# A nanobody against restriction endonuclease subunit S

The nanobody covered a patch of bacterial restriction endonuclease subunit S made up of a short helix, the aromatic-rich loop after it and several nearby loops bearing charged side chains. All structures here were generated computationally, and each effect on binding was predicted from those models, not measured.

Target sequence: MVVPEGWEVVRLGDKAEIYRGGSPRPINLFLTTKSDGINWIKIGDVSPKSKFITSTQERIIPEGALYSRFVYQGDFILSNSMSFGRAYILKIDGCIHDGWLTIQKYNECFDTDFLYYTLHSKNILLQY

Starting nanobody sequence: EVQLVESGGGLVQAGGSLRLSCVASGIIFEDDLMAWYRQPPGNERDWVATIIREYKFYADSVKGRFTVSRDNAKNTLYLQMNSLEPEDTATYYCWDKDNKIWGQGTLVTVSS

Predicted starting complex, target first:
Amino acid sequence: MVVPEGWEVVRLGDKAEIYRGGSPRPINLFLTTKSDGINWIKIGDVSPKSKFITSTQERIIPEGALYSRFVYQGDFILSNSMSFGRAYILKIDGCIHDGWLTIQKYNECFDTDFLYYTLHSKNILLQY
Amino acid sequence: EVQLVESGGGLVQAGGSLRLSCVASGIIFEDDLMAWYRQPPGNERDWVATIIREYKFYADSVKGRFTVSRDNAKNTLYLQMNSLEPEDTATYYCWDKDNKIWGQGTLVTVSS
């Protein structure tokens, strides 16, 4: 592995829990408008000007959590297809589709704001 | 070795109550997604309830009658079953999604 000059390699798997999202299939059968639905967190739910995700357009029925990854307020999510794209901090609980990665249980090793700026630093190559 | 062991099943009259326990050994499941399933005689295993940290979810057929909870100090998952109906007759299983393990089941029989 060749690391560009001025970059550092950080192993997150030793200091936090990292998981991929998952999608109930077919998703249309799991979507719901009921009040007991679980937030279904999609790329379209991000605010371009905020580091936070605060709401979702869609929800899924509770059984869908069995086929997905449940995430919590304070967790990080970032696009699975992004090479150091934007990370977001959750202000809601919910489930994430398989286009996301999540970083959980990091507070033993990282302050939240420190991790946020580290994930967005141009000089840090993250290993998952 | 990680194991889940259910207990608390038995014969109960309709309208009665039972409390099922699922004790985990070999792990601490504090943050794991834990679920209860049931398999009625001659039928497929059906989802009953899920607990994820403080969040609890229920199948429509048991909402208002069943309560899932856990005691992390005892490493134990519970299912409180009230207002039992004959249709609740089944073998009840606990499941740890994160470790991908099932318990062996405890039989609940509800007589009319």

In the starting model, the binder's second complementarity-determining region (CDR2) lay against target F70 and Y72, while binder W47, W95 and K97 met L66 on the target helix. Salt bridges joined binder D31, K63 and D98 to target K105, D36 and R69, respectively. Each trial made one binder mutation in the best design so far and was compared with that design. A mutation was carried forward only where stated.

## CDR2 at the aromatic loop

Trial 1, I52W, ranked far worse. Binder I52 had rested against target F70 and Y72, whereas the tryptophan variant could not be placed reliably. Its large indole ring was probably too bulky for the space beside those two rings.

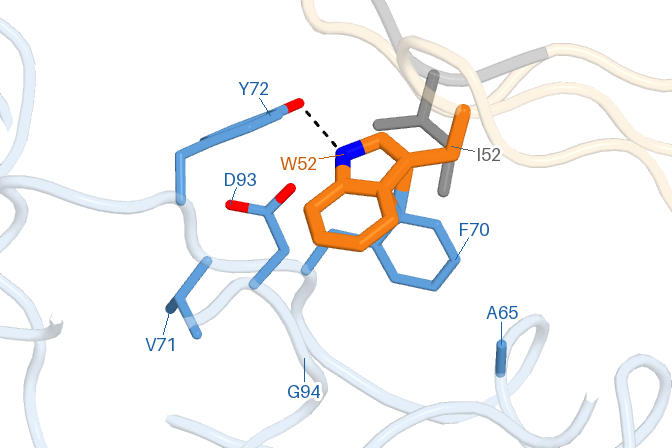
I52W near target F70 and Y72, with the old side chain in gray, the new one in orange and target residues in blue. Dashes in these pictures mark polar contacts in a single prediction; the text goes by what most predictions agree on, which may be fewer bonds.

In trial 2, Y55L decreased predicted affinity. Binder Y55 had contacted target F70, Y72 and D93, forming a hydrogen bond to the aspartate. The variant's position was uncertain, but leucine lacks both the ring and the hydroxyl, and either loss could have mattered.

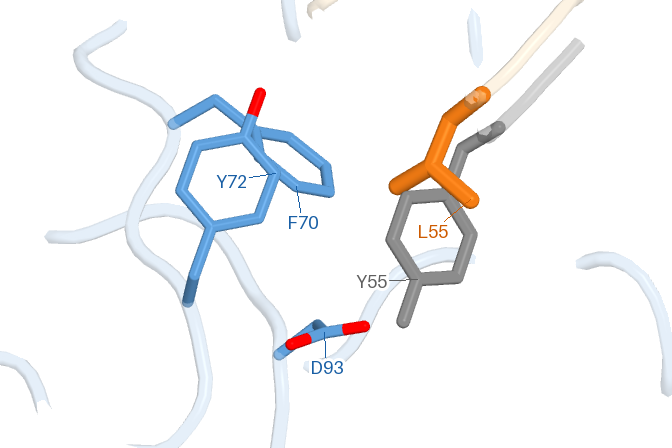
Y55L beside target F70, Y72 and D93.

Trial 3, I52T, came out ahead in the prediction. Threonine kept isoleucine's contact with target F70 and formed a hydrogen bond to Y72. That tyrosine also gained a hydrogen bond with the backbone of binder R53 and a contact with binder E54. The smaller branched side chain may have let the loop settle more comfortably, although this trial could not separate size from hydrogen bonding. I52T was carried forward into the best design so far.

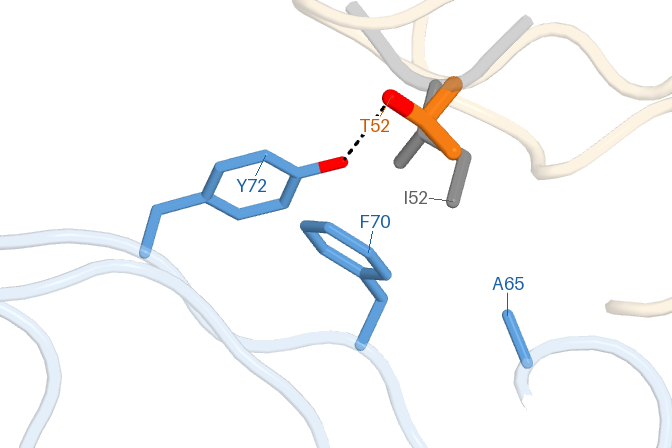
I52T with target A65, F70 and Y72.

## CDR1 at the helix

With L33I in trial 4, computed binding went down sharply. Binder L33 had touched A65 on the target helix, and the variant gave no dependable model of the complex. The two side chains are isomers, so shape was the likely cause: isoleucine branches closer to the backbone.

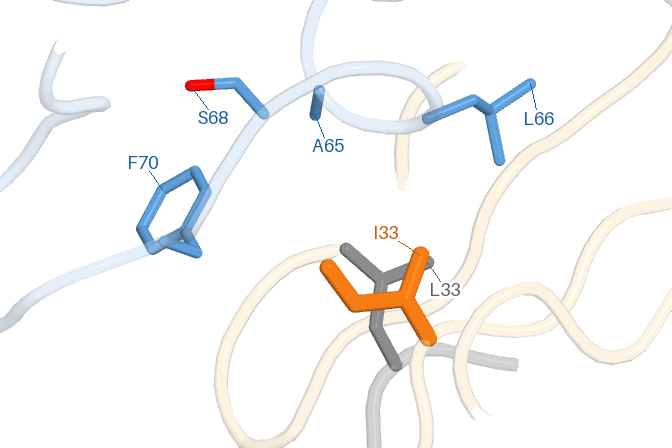
L33I near target A65, L66, S68 and F70.

## CDR2 around target F70 and Y72

Trial 5, R53N, fell far behind in the prediction. Binder R53 had lain against target Y72 and hydrogen-bonded to it through the backbone. No reliable arrangement emerged for asparagine, which may have been too short to cover the tyrosine as arginine did.

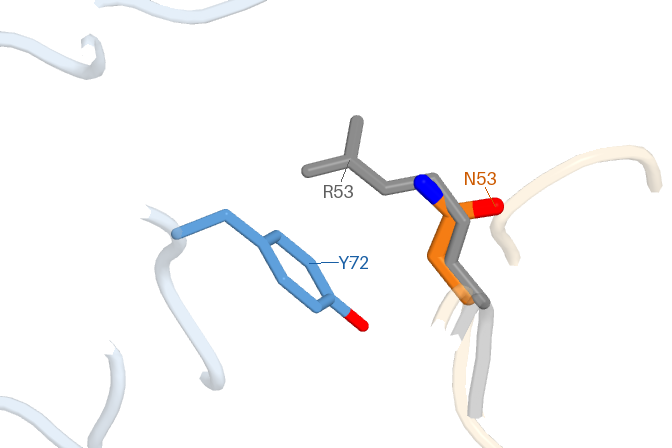
R53N beside target Y72.

R53F, in trial 6, ranked far worse as well. A phenyl ring could in principle have replaced arginine's contact with target Y72, but the modelled complex was too uncertain to show this. Hydrophobic surface alone seemed a poor substitute for a long, flexible, charged side chain.

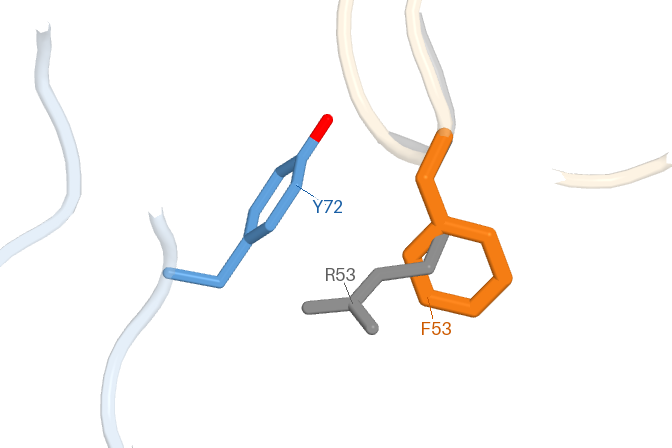
R53F and target Y72.

In trial 7, F57R greatly decreased predicted affinity. Binder F57 had sat among target I38, P62 and F70, linking the helix to neighbouring loops. The arginine variant lacked a trustworthy placement, plausibly because this nonpolar cluster offered little to compensate for burying a charge.

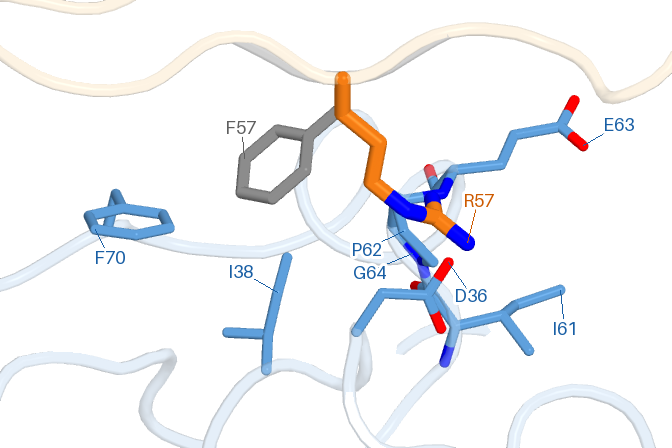
F57R laid onto the earlier design's pose, near target I38, P62 and F70.

Trial 8 made F57N, and computed binding dropped steeply. Its contacts could not be established, but a small polar amide would be expected to leave much of the surface of target I38, P62 and F70 uncovered.

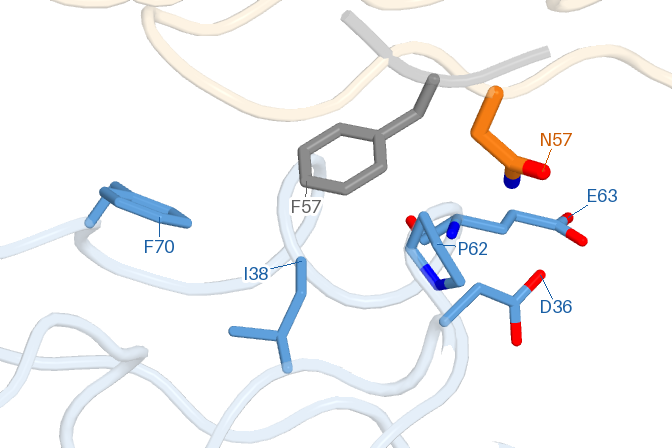
F57N among target I38, P62 and F70.

Y55K ranked worse in trial 9. Lysine only grazed target F70 and D93, losing tyrosine's contact with Y72 and its hydrogen bond to D93. Despite their opposite charges, the lysine and aspartate formed no salt bridge. Binder Y37 gained a contact with target L66, which apparently did not make up for the lost packing.

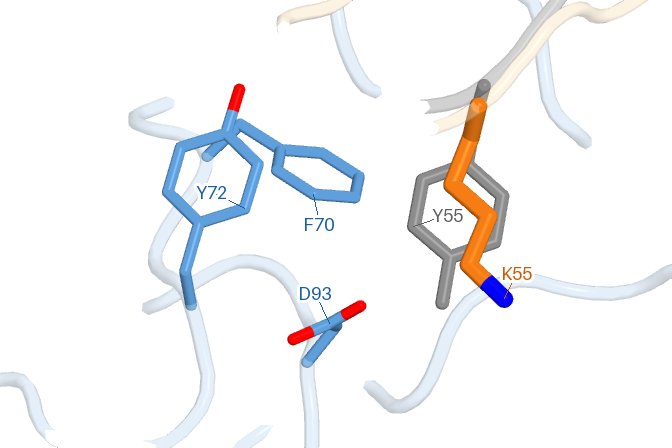
Y55K with target F70, Y72 and D93.

Trial 10, Y55G, came out far behind in the prediction, and the binder's placement became unreliable. Glycine has no side chain to offer target F70, Y72 or D93, and its flexibility may also have loosened CDR2.

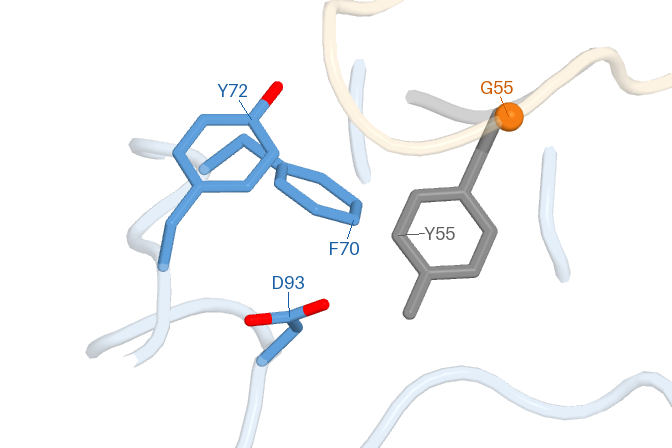
Y55G laid onto the earlier design's pose, beside target F70, Y72 and D93.

With F57I in trial 11, predicted affinity decreased greatly. Isoleucine preserved the nonpolar character facing target I38, P62 and F70, yet yielded no convincing complex. Together with the arginine and asparagine results, this suggested that the cluster needed the reach and flat shape of the phenyl ring.

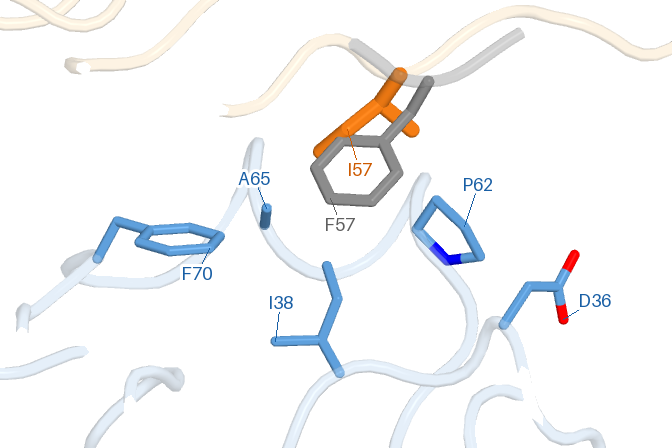
F57I near target I38, P62, A65 and F70.

Trial 12, R53W, ranked far worse. Whether the indole could take over arginine's contact with target Y72 remained unresolved in the model. Neither an amide nor an aromatic ring had stood in for R53, a sensitivity that its modest contacts did not fully explain.

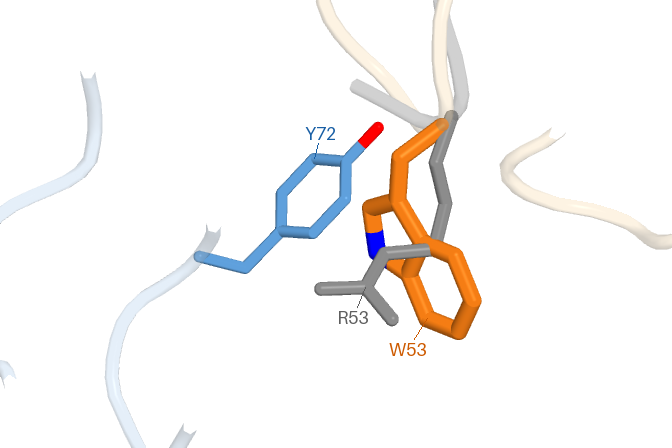
R53W next to target Y72.

In trial 13, Y55E sent computed binding far down. The variant could not be positioned with confidence. Glutamate removed the ring that had met target F70 and Y72, and probably put a negative charge near D93. Such repulsion could explain why it cost more than leucine or lysine.

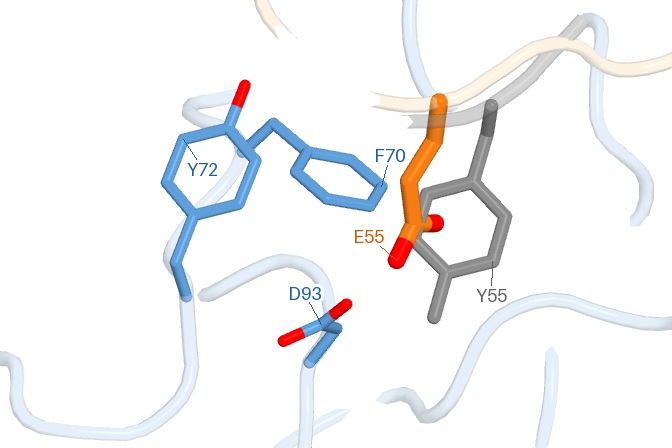
Y55E near target F70, Y72 and D93.

## CDR3 and CDR2 along the helix and its adjoining loop

K97F, in trial 14, fell far behind in the prediction. Binder K97 in CDR3 had lain against target L66 and donated a hydrogen bond to the backbone of S68. The new contacts were uncertain, but a phenyl ring cannot supply that bond and may have fitted poorly where a flexible chain had been.

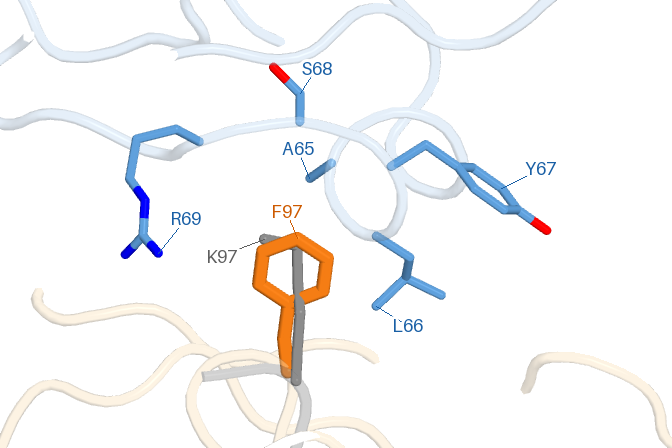
K97F alongside target A65 through R69.

Trial 15, T52G, produced a large decrease in predicted affinity and left the complex poorly defined. The side chain that had touched target F70 and hydrogen-bonded to Y72 was gone. Set beside the tryptophan result, this suggested that position 52 could be underfilled as well as overfilled.

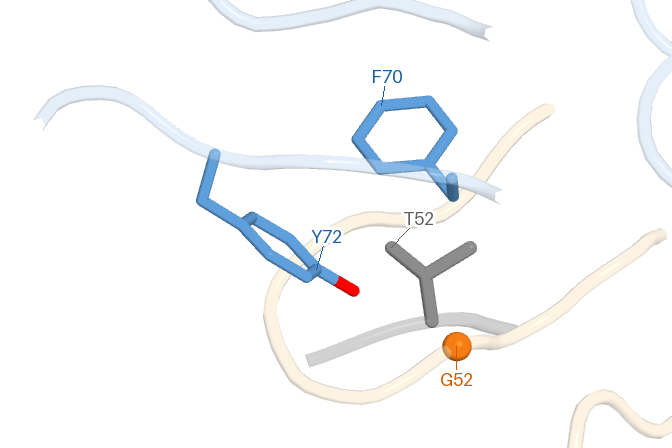
T52G beside target F70 and Y72.

With K97E in trial 16, the design ranked far worse. No dependable geometry showed whether contact with target L66 survived. A carboxylate cannot donate lysine's hydrogen bond to the target S68 backbone, so the loss of that donor was a plausible cause shared with K97F.

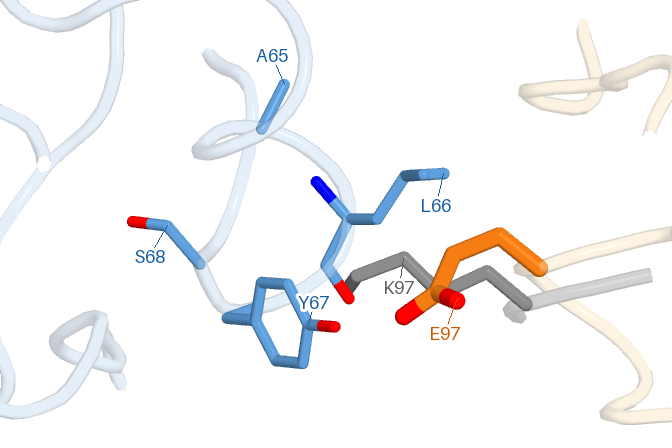
K97E near target A65, L66, Y67 and S68.

Trial 17, T52V, left computed binding about unchanged. Valine kept the contact with target F70, while Y72 lost its hydrogen bonds with binder residue 52 and the R53 backbone, as well as its contact with binder E54. Valine and threonine have nearly the same shape, so the earlier gain over isoleucine probably owed more to size than to those bonds. The best design so far retained T52.

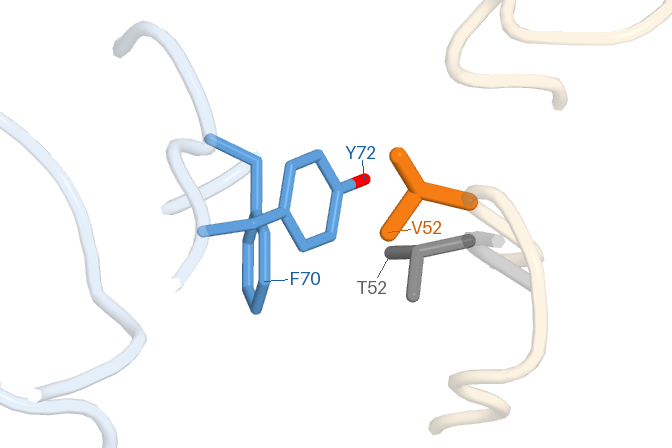
T52V with target F70 and Y72.

## The face of the helix

In trial 18, T50F greatly increased predicted affinity. Binder T50 in CDR2 had only brushed target L66, whereas phenylalanine lay across P62, A65 and L66. The ring probably filled an underused space over the nonpolar face of the helix.

The gain came despite changes elsewhere. Binder L33 drew back from target A65, and target Y72 lost its bond to the binder's R53 backbone and its contact with E54. Binder D46 also came close to the similarly charged target E63. T50F joined I52T in the best design so far.

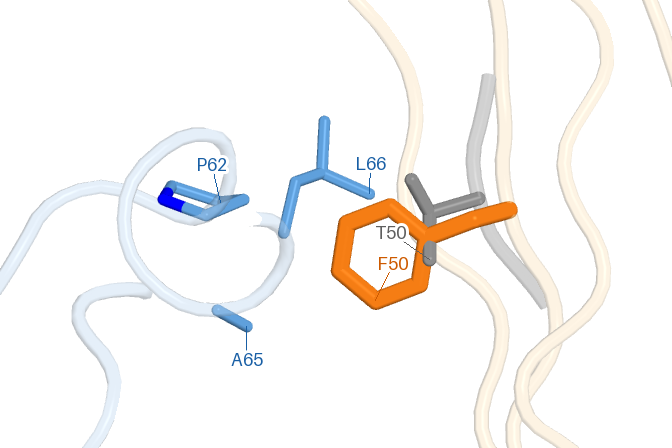
T50F with target P62, A65 and L66.

Trial 19, L33W, came out far behind in the prediction. Leucine by then made only glancing contact with target A65 and L66, while tryptophan pressed against both and reached F70. However, binder D31 lost its packing against target K105, and binder K97 its packing against L66. The bulky ring may have displaced these neighbours, at a cost outweighing both its new contacts and the separation of binder D46 from target E63.

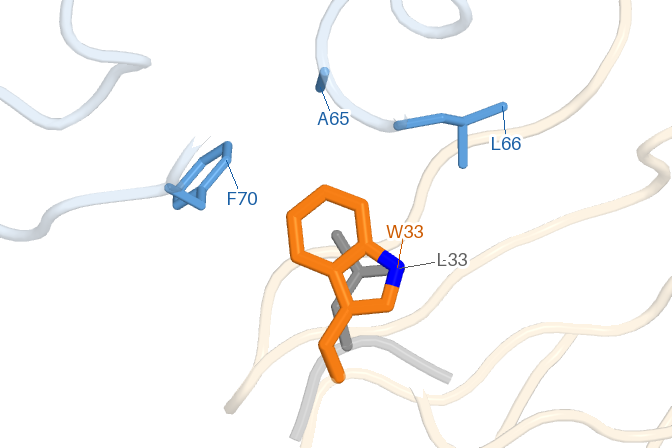
L33W near target A65, L66 and F70.

## The whole interface

The best design overall carried I52T and T50F. It ranked far better than the starting nanobody, and its interface was modelled with confidence.

Final nanobody sequence: EVQLVESGGGLVQAGGSLRLSCVASGIIFEDDLMAWYRQPPGNERDWVAFITREYKFYADSVKGRFTVSRDNAKNTLYLQMNSLEPEDTATYYCWDKDNKIWGQGTLVTVSS

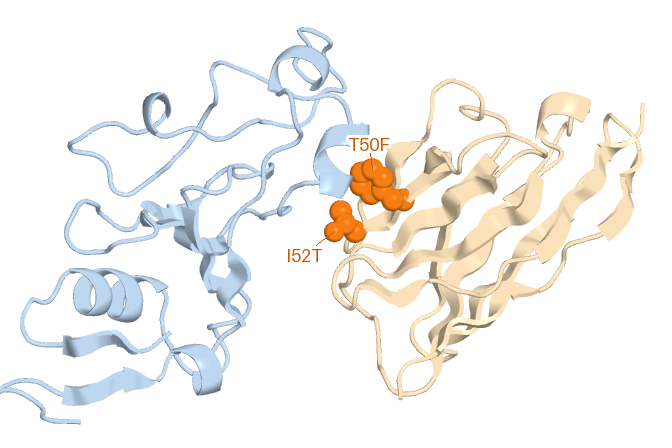
The final complex, with the target in pale blue, the binder in pale orange and the side chains changed by T50F and I52T as orange spheres.

The predictions favored a binder whose CDR2 covered both the target helix and the aromatic loop. Phenylalanine at binder position 50 suited target P62, A65 and L66, and another at 57 suited target I38, P62 and F70. Position 52 called for a small branched side chain, threonine or valine, and position 55 for tyrosine, with its ring against target F70 and Y72 and a hydrogen bond to D93. Around this core, the models preferred binder L33 beside the helix, R53 against target Y72 and K97 donating to the target S68 backbone. The salt bridges from binder D31, K63 and D98 persisted, although their importance was not tested.

The predictions argued against glycine at 52 or 55, tryptophan at 33 or 52, glutamate at 55 or 97, aromatic rings at 53 or 97, and polar side chains at 57. Even the hydrophobic swaps L33I, Y55L and F57I lowered computed binding, which suggested that this surface favored side chains matched to it in shape as well as chemistry.